# Shaping a minibinder against Cmr5

An exposed isoleucine marks this site on Cmr5, a CRISPR type III-B/RAMP module-associated protein from an unclassified Thermococcus. The starting binder, a helical protein of 84 residues, packs around it. All structures and binding effects here are computed, and none has been checked by experiment.

Target sequence: MSTEQERAKFAYDKVSGIKGKGFEDDYKSYVKRAPAMILTNGLIQTLAYYKSKSKGADAYEELFNQINEWLKSMGYFKEDCNENRVNNVLEWLIKCANDIEIYMATLETLSLLNWLKRFADAMIGKKGEKS

Starting binder: NSRGSVMEIIAEIIEEMREFMFEIRHYPEILRSDLYDDYRDAASEFLEAMLRGASRREIRRIQREIERAMDRVRREVRRYRRRR

Folding the sequences together gives this model.
Amino acid sequence: MSTEQERAKFAYDKVSGIKGKGFEDDYKSYVKRAPAMILTNGLIQTLAYYKSKSKGADAYEELFNQINEWLKSMGYFKEDCNENRVNNVLEWLIKCANDIEIYMATLETLSLLNWLKRFADAMIGKKGEKS
Amino acid sequence: NSRGSVMEIIAEIIEEMREFMFEIRHYPEILRSDLYDDYRDAASEFLEAMLRGASRREIRRIQREIERAMDRVRREVRRYRRRR
Repeated sequence: MSTEQERAKFAYDKVSGIKGKGFEDDYKSYVKRAPAMILTNGLIQTLAYYKSKSKGADAYEELFNQINEWLKSMGYFKEDCNENRVNNVLEWLIKCANDIEIYMATLETLSLLNWLKRFADAMIGKKGEKS
Repeated sequence: NSRGSVMEIIAEIIEEMREFMFEIRHYPEILRSDLYDDYRDAASEFLEAMLRGASRREIRRIQREIERAMDRVRREVRRYRRRR
């Protein structure tokens, strides 16, 4: 049971759960743009952007939560660091992570996004077969 | 050239670090420990060395330091398994 197999399984399950939701097309669009945004602006800025744009129960919130859940499952953050209490990966990146941890979390997120993007392409259909 | 060889070593270290995090992910007591903090310090030295373009020899020295820190953490993980 390799890391890559677990990453792929997680991504498959998450995209399967998106299919058919009202925001599925937005999700597909956002997940496809995410790697470039991270490479240009960094992981922290990208996650902060998703939080700022989300209106709740939408594609931004879903993508944020998927990245958060994955990084937590990989041991990248813990809820209690130094004197800080953190509730999510963005807080951990800001309050606790050092530079190498930010770098490693960024690489891991990009690896996950590669699978999310592939499954979103495969599972979330093309628009416009409705006339 | 020697930059290509340095980049191969850097990629090797990054992959070792990713596998190490996966290996210890289920041990929150370890992730809070002084031994893990020592690993974080060695990993930070690696990042600094990488950014300043350190020599192949220096990157190899840091790799050994990281690997020793990982091994100390691994021994502590084994101790936790035996006590639990």

That isoleucine is the target's Ile100, which forms a nonpolar patch with Tyr103, Met104 and Leu107. Binder helices 1 and 3 cover the patch, and helix 1 also reaches the target's Met74 and Tyr76. Mutations always refer to the binder.

## Around the target's Met74 loop

What follows from I9A, L31R and E48S, in helices 1, 2 and 3 respectively?

Prediction: The mutant scores above the start and becomes the best design so far. Binder Leu31 only grazes the target's Gly75 and Lys78, whereas arginine donates a hydrogen bond to the Gly75 backbone. That bond may explain the gain, since positions 9 and 48 make no lasting contact, although binder Ile14 loses its packing on target Met104.

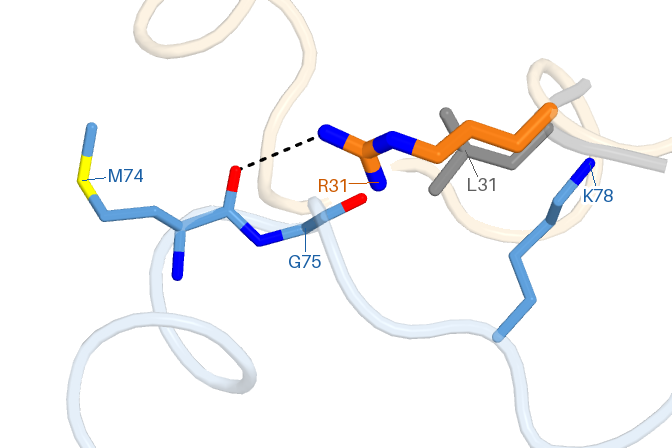
L31R beside target Met74, Gly75 and Lys78, with the old side chain gray, the new one orange and target residues blue. These views use one predicted model apiece and draw its polar contacts as dashes; the text follows the consensus of the predictions, so the two can differ.

How does the binder take M21L in helix 1, R25H in the following loop and M50V in helix 3?

Prediction: It is far less likely to bind, by the model, and the mutations are dropped. Binder Met21 packs on target Tyr76, Arg25 lies against Met74 and pairs with Glu6, and Met50 skims Tyr103. The mutant has no reliable placement, perhaps partly because histidine, shorter and mostly neutral, cannot replace the salt bridge.

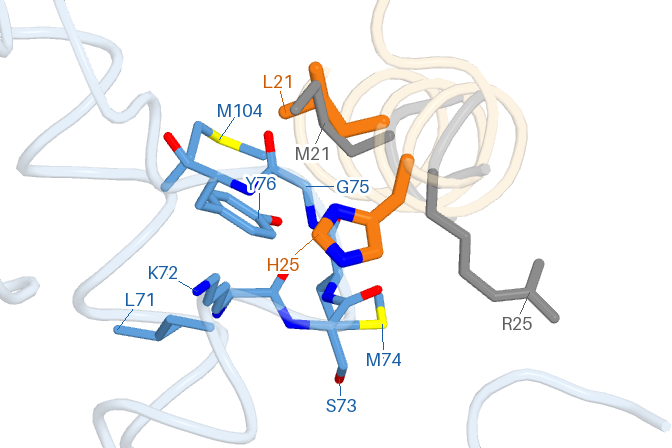
M21L and R25H, overlaid on the earlier pose, near target Met74 and Tyr76.

What about M17Q and M21G in helix 1, with R25P?

Prediction: This set is predicted to be very harmful and is discarded. No dependable pose emerges. Glutamine puts a polar group where binder Met17 covers target Ile100 and Met104, glycine removes the side chain resting on Tyr76, and proline cannot pair with Glu6. Any of these could be responsible.

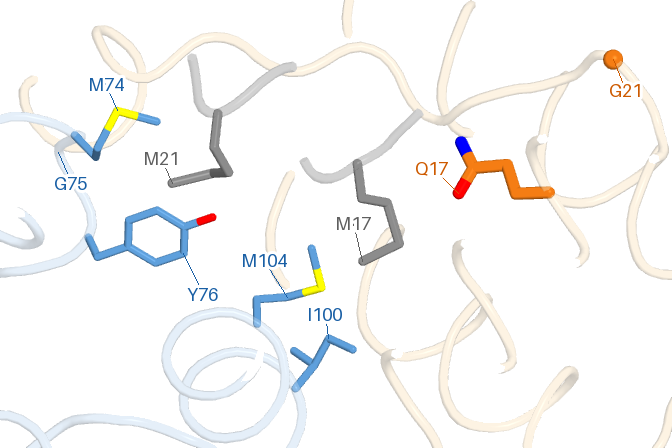
M17Q and M21G, overlaid on the earlier pose, near target Tyr76, Ile100 and Met104.

What happens with F22Y in helix 1 and L51K in helix 3?

Prediction: The pair is predicted to boost binding greatly and is kept. Binder Tyr22 preserves phenylalanine's packing on target Thr3, Glu6 and Met74, while its hydroxyl adds a hydrogen bond to Glu6. Position 51 makes no steady contact, but binder Leu47 and Met50 now pack on target Tyr103, so the hydroxyl may be only part of the explanation.

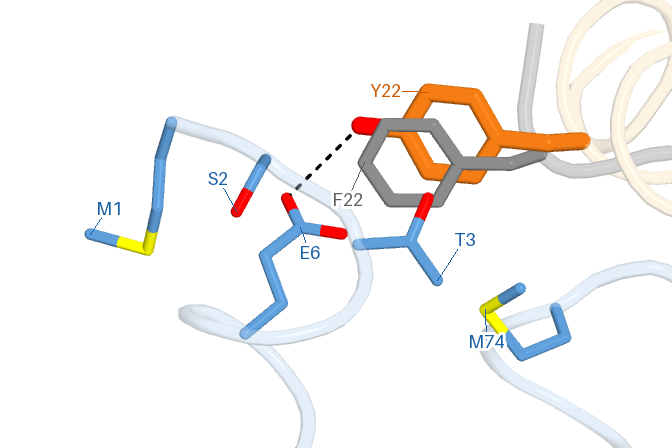
F22Y beside target Thr3, Glu6 and Met74.

How do R25M and R31W compare with the arginines they replace?

Prediction: They are far inferior by the score, so both arginines stay. Binder Arg25 rests on target Met74. Arg31 by now packs on Tyr76, bonds to the Gly75 and Tyr76 backbone, and forms a salt bridge with Glu101. Tryptophan offers neither that charge nor several hydrogen-bond donors, which may be why the model cannot settle on a pose.

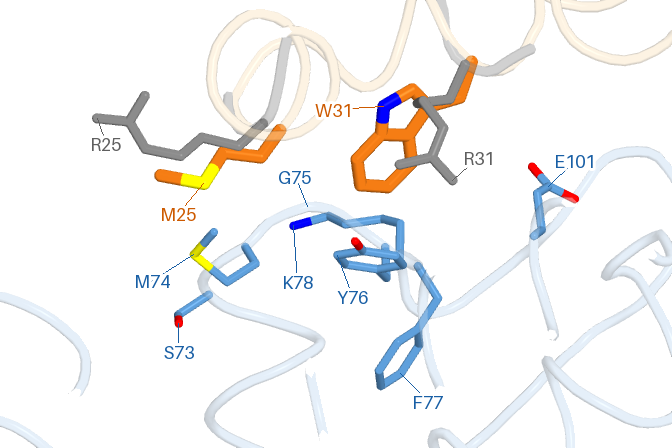
R25M and R31W, overlaid on the earlier pose, near target Met74, Gly75, Tyr76 and Glu101.

## The nonpolar patch and its acidic rim

What comes of R18Y in helix 1, with R40N and S44M in helix 3?

Prediction: Binding is predicted to diminish sharply, and none is retained. Binder Arg18, though close to the target's positive Arg7, lays its stem on Met104 and Leu107, pairs with Glu108 and bonds to Ser111. Arg40 pairs with target Glu101, and Ser44 bonds to Asp99. The replacements are poorly suited to these acidic partners, and the pose becomes uncertain.

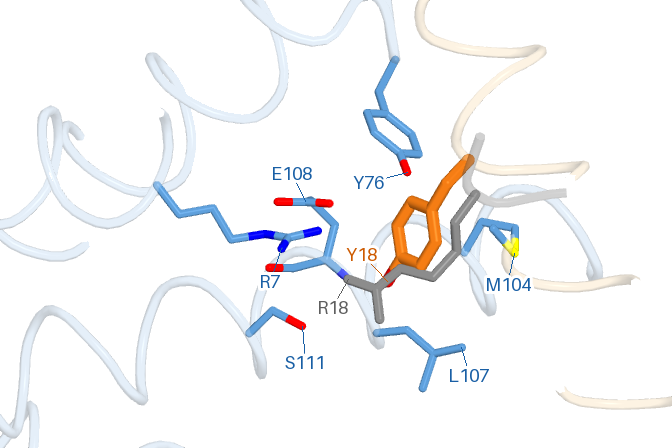
R18Y near target Arg7, Met104, Leu107, Glu108 and Ser111.

What is the effect of Y22F and R31I, plus A43K in helix 3?

Prediction: The mutant scores far below the best design so far and is set aside. It has no convincing pose. Phenylalanine lacks the hydroxyl for target Glu6, isoleucine lacks arginine's charge and donors, and lysine brings bulk and charge where little Ala43 meets target Ile100. Their separate costs are unknown.

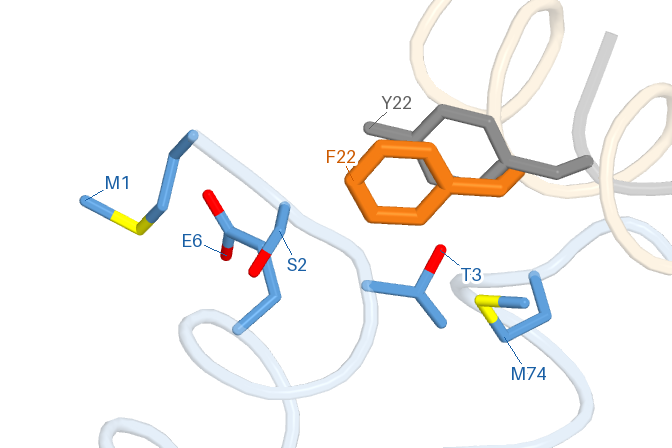
Y22F near target Thr3, Glu6 and Met74.

## Helix 2 and its neighbors

Where do M7Q in helix 1 and P28G, I30V and R32K in helix 2 lead?

Prediction: Together they are predicted to be helpful and carry forward. Binder position 28 gives up its packing on target Lys78, Arg31 stops packing on Tyr76, and Lys32 just reaches Asp80, a favorable charge match. Positions 7 and 30 have no steady contact. These shifts do not clearly explain the gain.

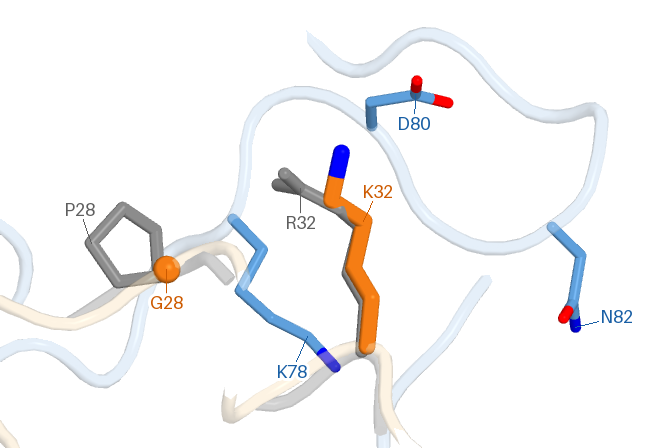
P28G and R32K near target Lys78 and Asp80.

How does M17S fare alongside Y36Q and R40T in helix 3?

Prediction: The combination is far inferior by the score and goes no further. Binder Tyr36 and Arg40 both hold target Glu101, by a hydrogen bond and a salt bridge. Shorter replacements may fall short of it, while serine would leave Ile100 and Met104 less covered. No trustworthy pose remains.

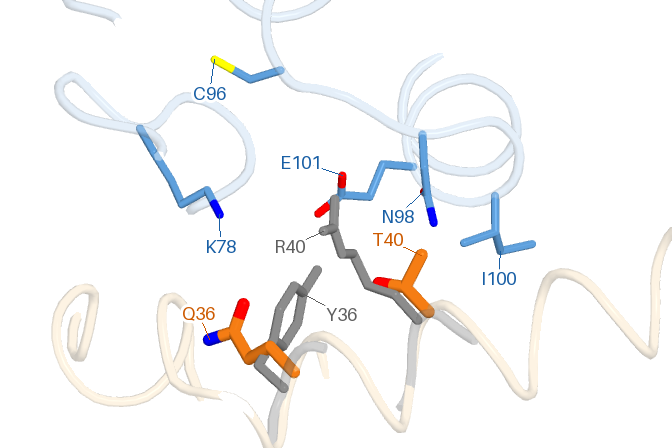
Y36Q and R40T, overlaid on the earlier pose, near target Asn98, Ile100 and Glu101.

What if the binder receives Y22R, R25A and Y36R?

Prediction: It becomes much less likely to bind, by the model, and the mutant is rejected. Arginines might seem natural partners for target Glu6 and Glu101, yet the placement is unreliable. Charge may not make up for the tyrosines' shape, or for losing the Tyr22 ring and Arg25 stem against target Met74.

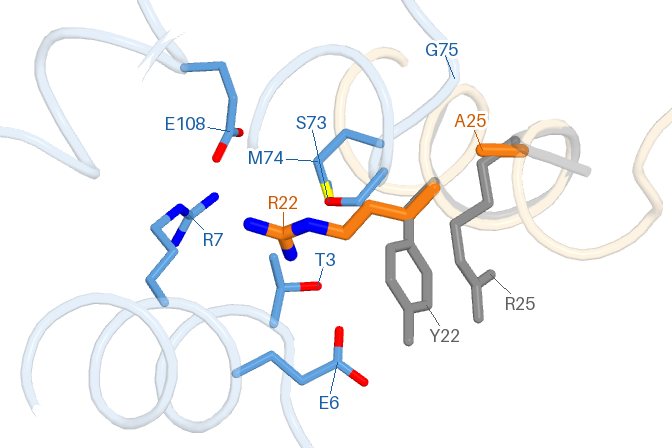
Y22R and R25A, overlaid on the earlier pose, near target Glu6 and Met74.

What do R18L, R31D and K32D do?

Prediction: They are predicted to diminish binding severely and are left behind. Leucine could suit target Met104 and Leu107 but cannot bond to Glu108 or Ser111. The aspartates put negative charge where the binder faces target Glu101 and Asp80, so repulsion may contribute to the loss of a clear pose.

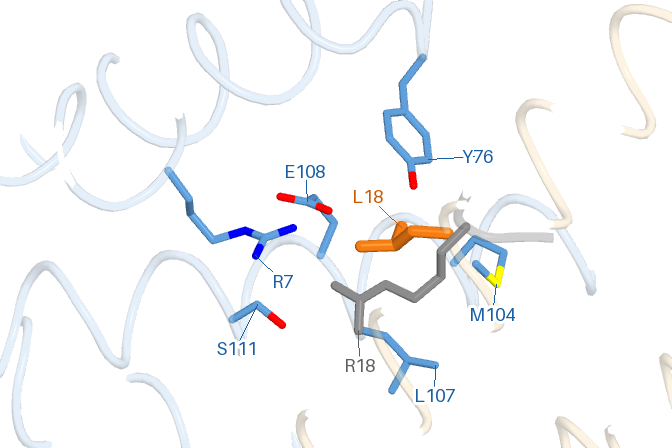
R18L near target Met104, Leu107, Glu108 and Ser111.

## Helix 3 and the surrounding positions

What results from F46W in helix 3, with I62L and Q63K in helix 4?

Prediction: The mutant is superior by the score and becomes the best design so far. None of these positions steadily touches the target before or after. An effect on the binder's own packing is possible, but the contacts offer no explanation.

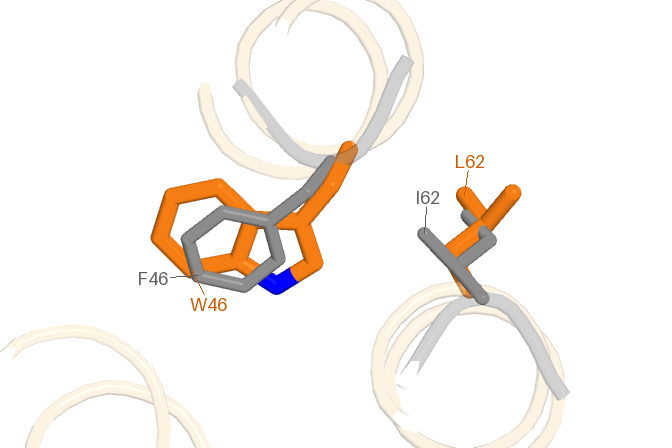
F46W and I62L, with no target residue close enough to be drawn.

How does R18K perform with L47E in helix 3?

Prediction: It scores far below the best design so far, which stands. Binder Lys18 keeps the salt bridge to target Glu108 but loses Met104, Leu107 and Ser111, suggesting that arginine supplies more than charge. Glu47 loses leucine's packing on target Tyr103 and sits near the like-charged Asp99. Binder Tyr36 also releases Glu101. New contacts, from binder Trp46 to Ile100 and Lys51 to Asp99, evidently do not compensate.

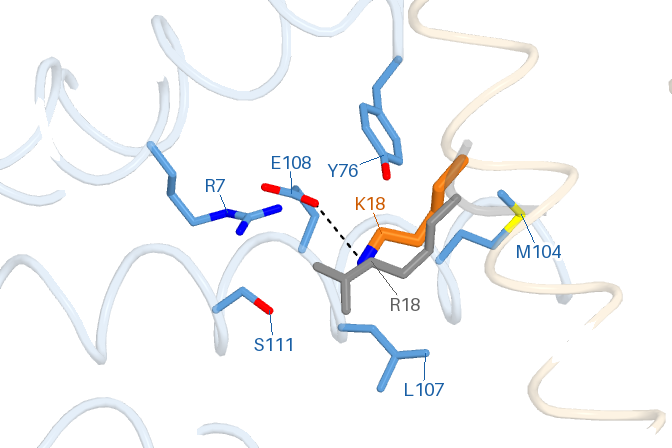
R18K beside target Met104, Leu107, Glu108 and Ser111.

And R18K with G28N, R31D and S44P?

Prediction: These are predicted to be strongly harmful and are not adopted. The pose is unresolved. Beyond the change at 18, Asp31 could repel target Glu101, and proline removes the hydroxyl that bonds to Asp99 and may bend helix 3. Binder Gly28 only brushes target Lys78, so asparagine's role is unclear.

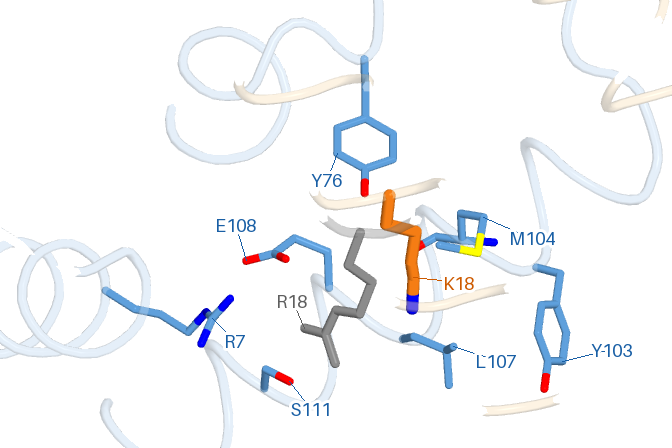
R18K, overlaid on the earlier pose, near target Met104, Glu108 and Ser111.

What changes with M17L, R31Y, R40D and L47M?

Prediction: The mutant is far less likely to bind, by the model, and is dropped. Binder positions 17 and 47 stay nonpolar beside target Ile100, but both arginines paired with Glu101 disappear, one replaced by an acid. That is a plausible reason why no firm pose is found.

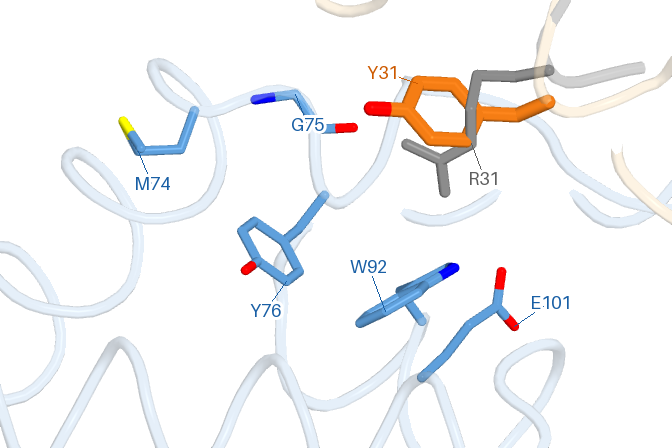
R31Y, overlaid on the earlier pose, near target Gly75, Tyr76 and Glu101.

What about M17L, Y22F and Y36F, with R84Q at the binder's C-terminus?

Prediction: The mutant is inferior by the score and is not kept. Binder Leu17 still packs on target Ile100 and Met104, and Phe22 on Glu6 and Met74, while position 84 makes no steady contact. The tyrosine hydrogen bonds to Glu6 and Glu101 are gone, which may explain the decline. Since a pose survives here, M17L and Y22F probably do not by themselves explain the earlier lost poses.

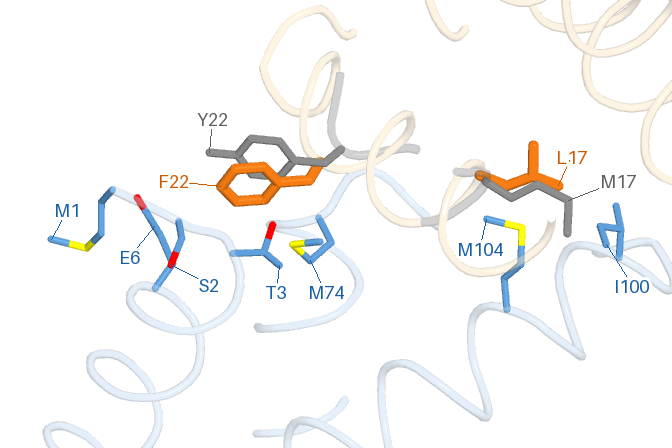
M17L and Y22F beside target Glu6, Met74, Ile100 and Met104.

## What this target wants

The best design overall carries I9A, L31R, E48S, F22Y, L51K, M7Q, P28G, I30V, R32K, F46W, I62L and Q63K. It scores far above the start, with a confidently predicted interface.

Final binder: NSRGSVQEAIAEIIEEMREFMYEIRHYGEVRKSDLYDDYRDAASEWLSAMKRGASRREIRRLKREIERAMDRVRREVRRYRRRR

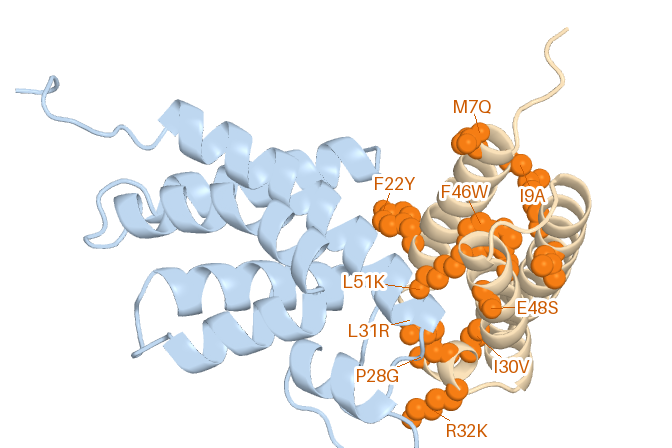
The final complex, with the target pale blue, the binder pale orange and side chains that differ from the start as orange spheres.

The predictions favor nonpolar side chains at the center: binder Ile14, Met17, Ala43, Leu47 and Met50 over target Ile100, Tyr103 and Met104, and binder Met21 against Tyr76.

Around the rim, they favor side chains that combine reach with hydrogen bonding. Binder Arg18 spans target Met104, Leu107, Glu108 and Ser111. Tyr22 bonds to Glu6 and shares Met74 with Arg25. Binder Arg31 grips the target's Gly75 and Tyr76 backbone and joins Tyr36 and Arg40 around Glu101. Binder Ser44 bonds to target Asp99, and Lys32 pairs with Asp80 in the final model.

The predictions disfavor acids facing this acidic rim, polar or charged replacements over the nonpolar patch, and loss of the interface arginines or tyrosine hydroxyls. Because every mutant combines mutations, each of these preferences is an inference.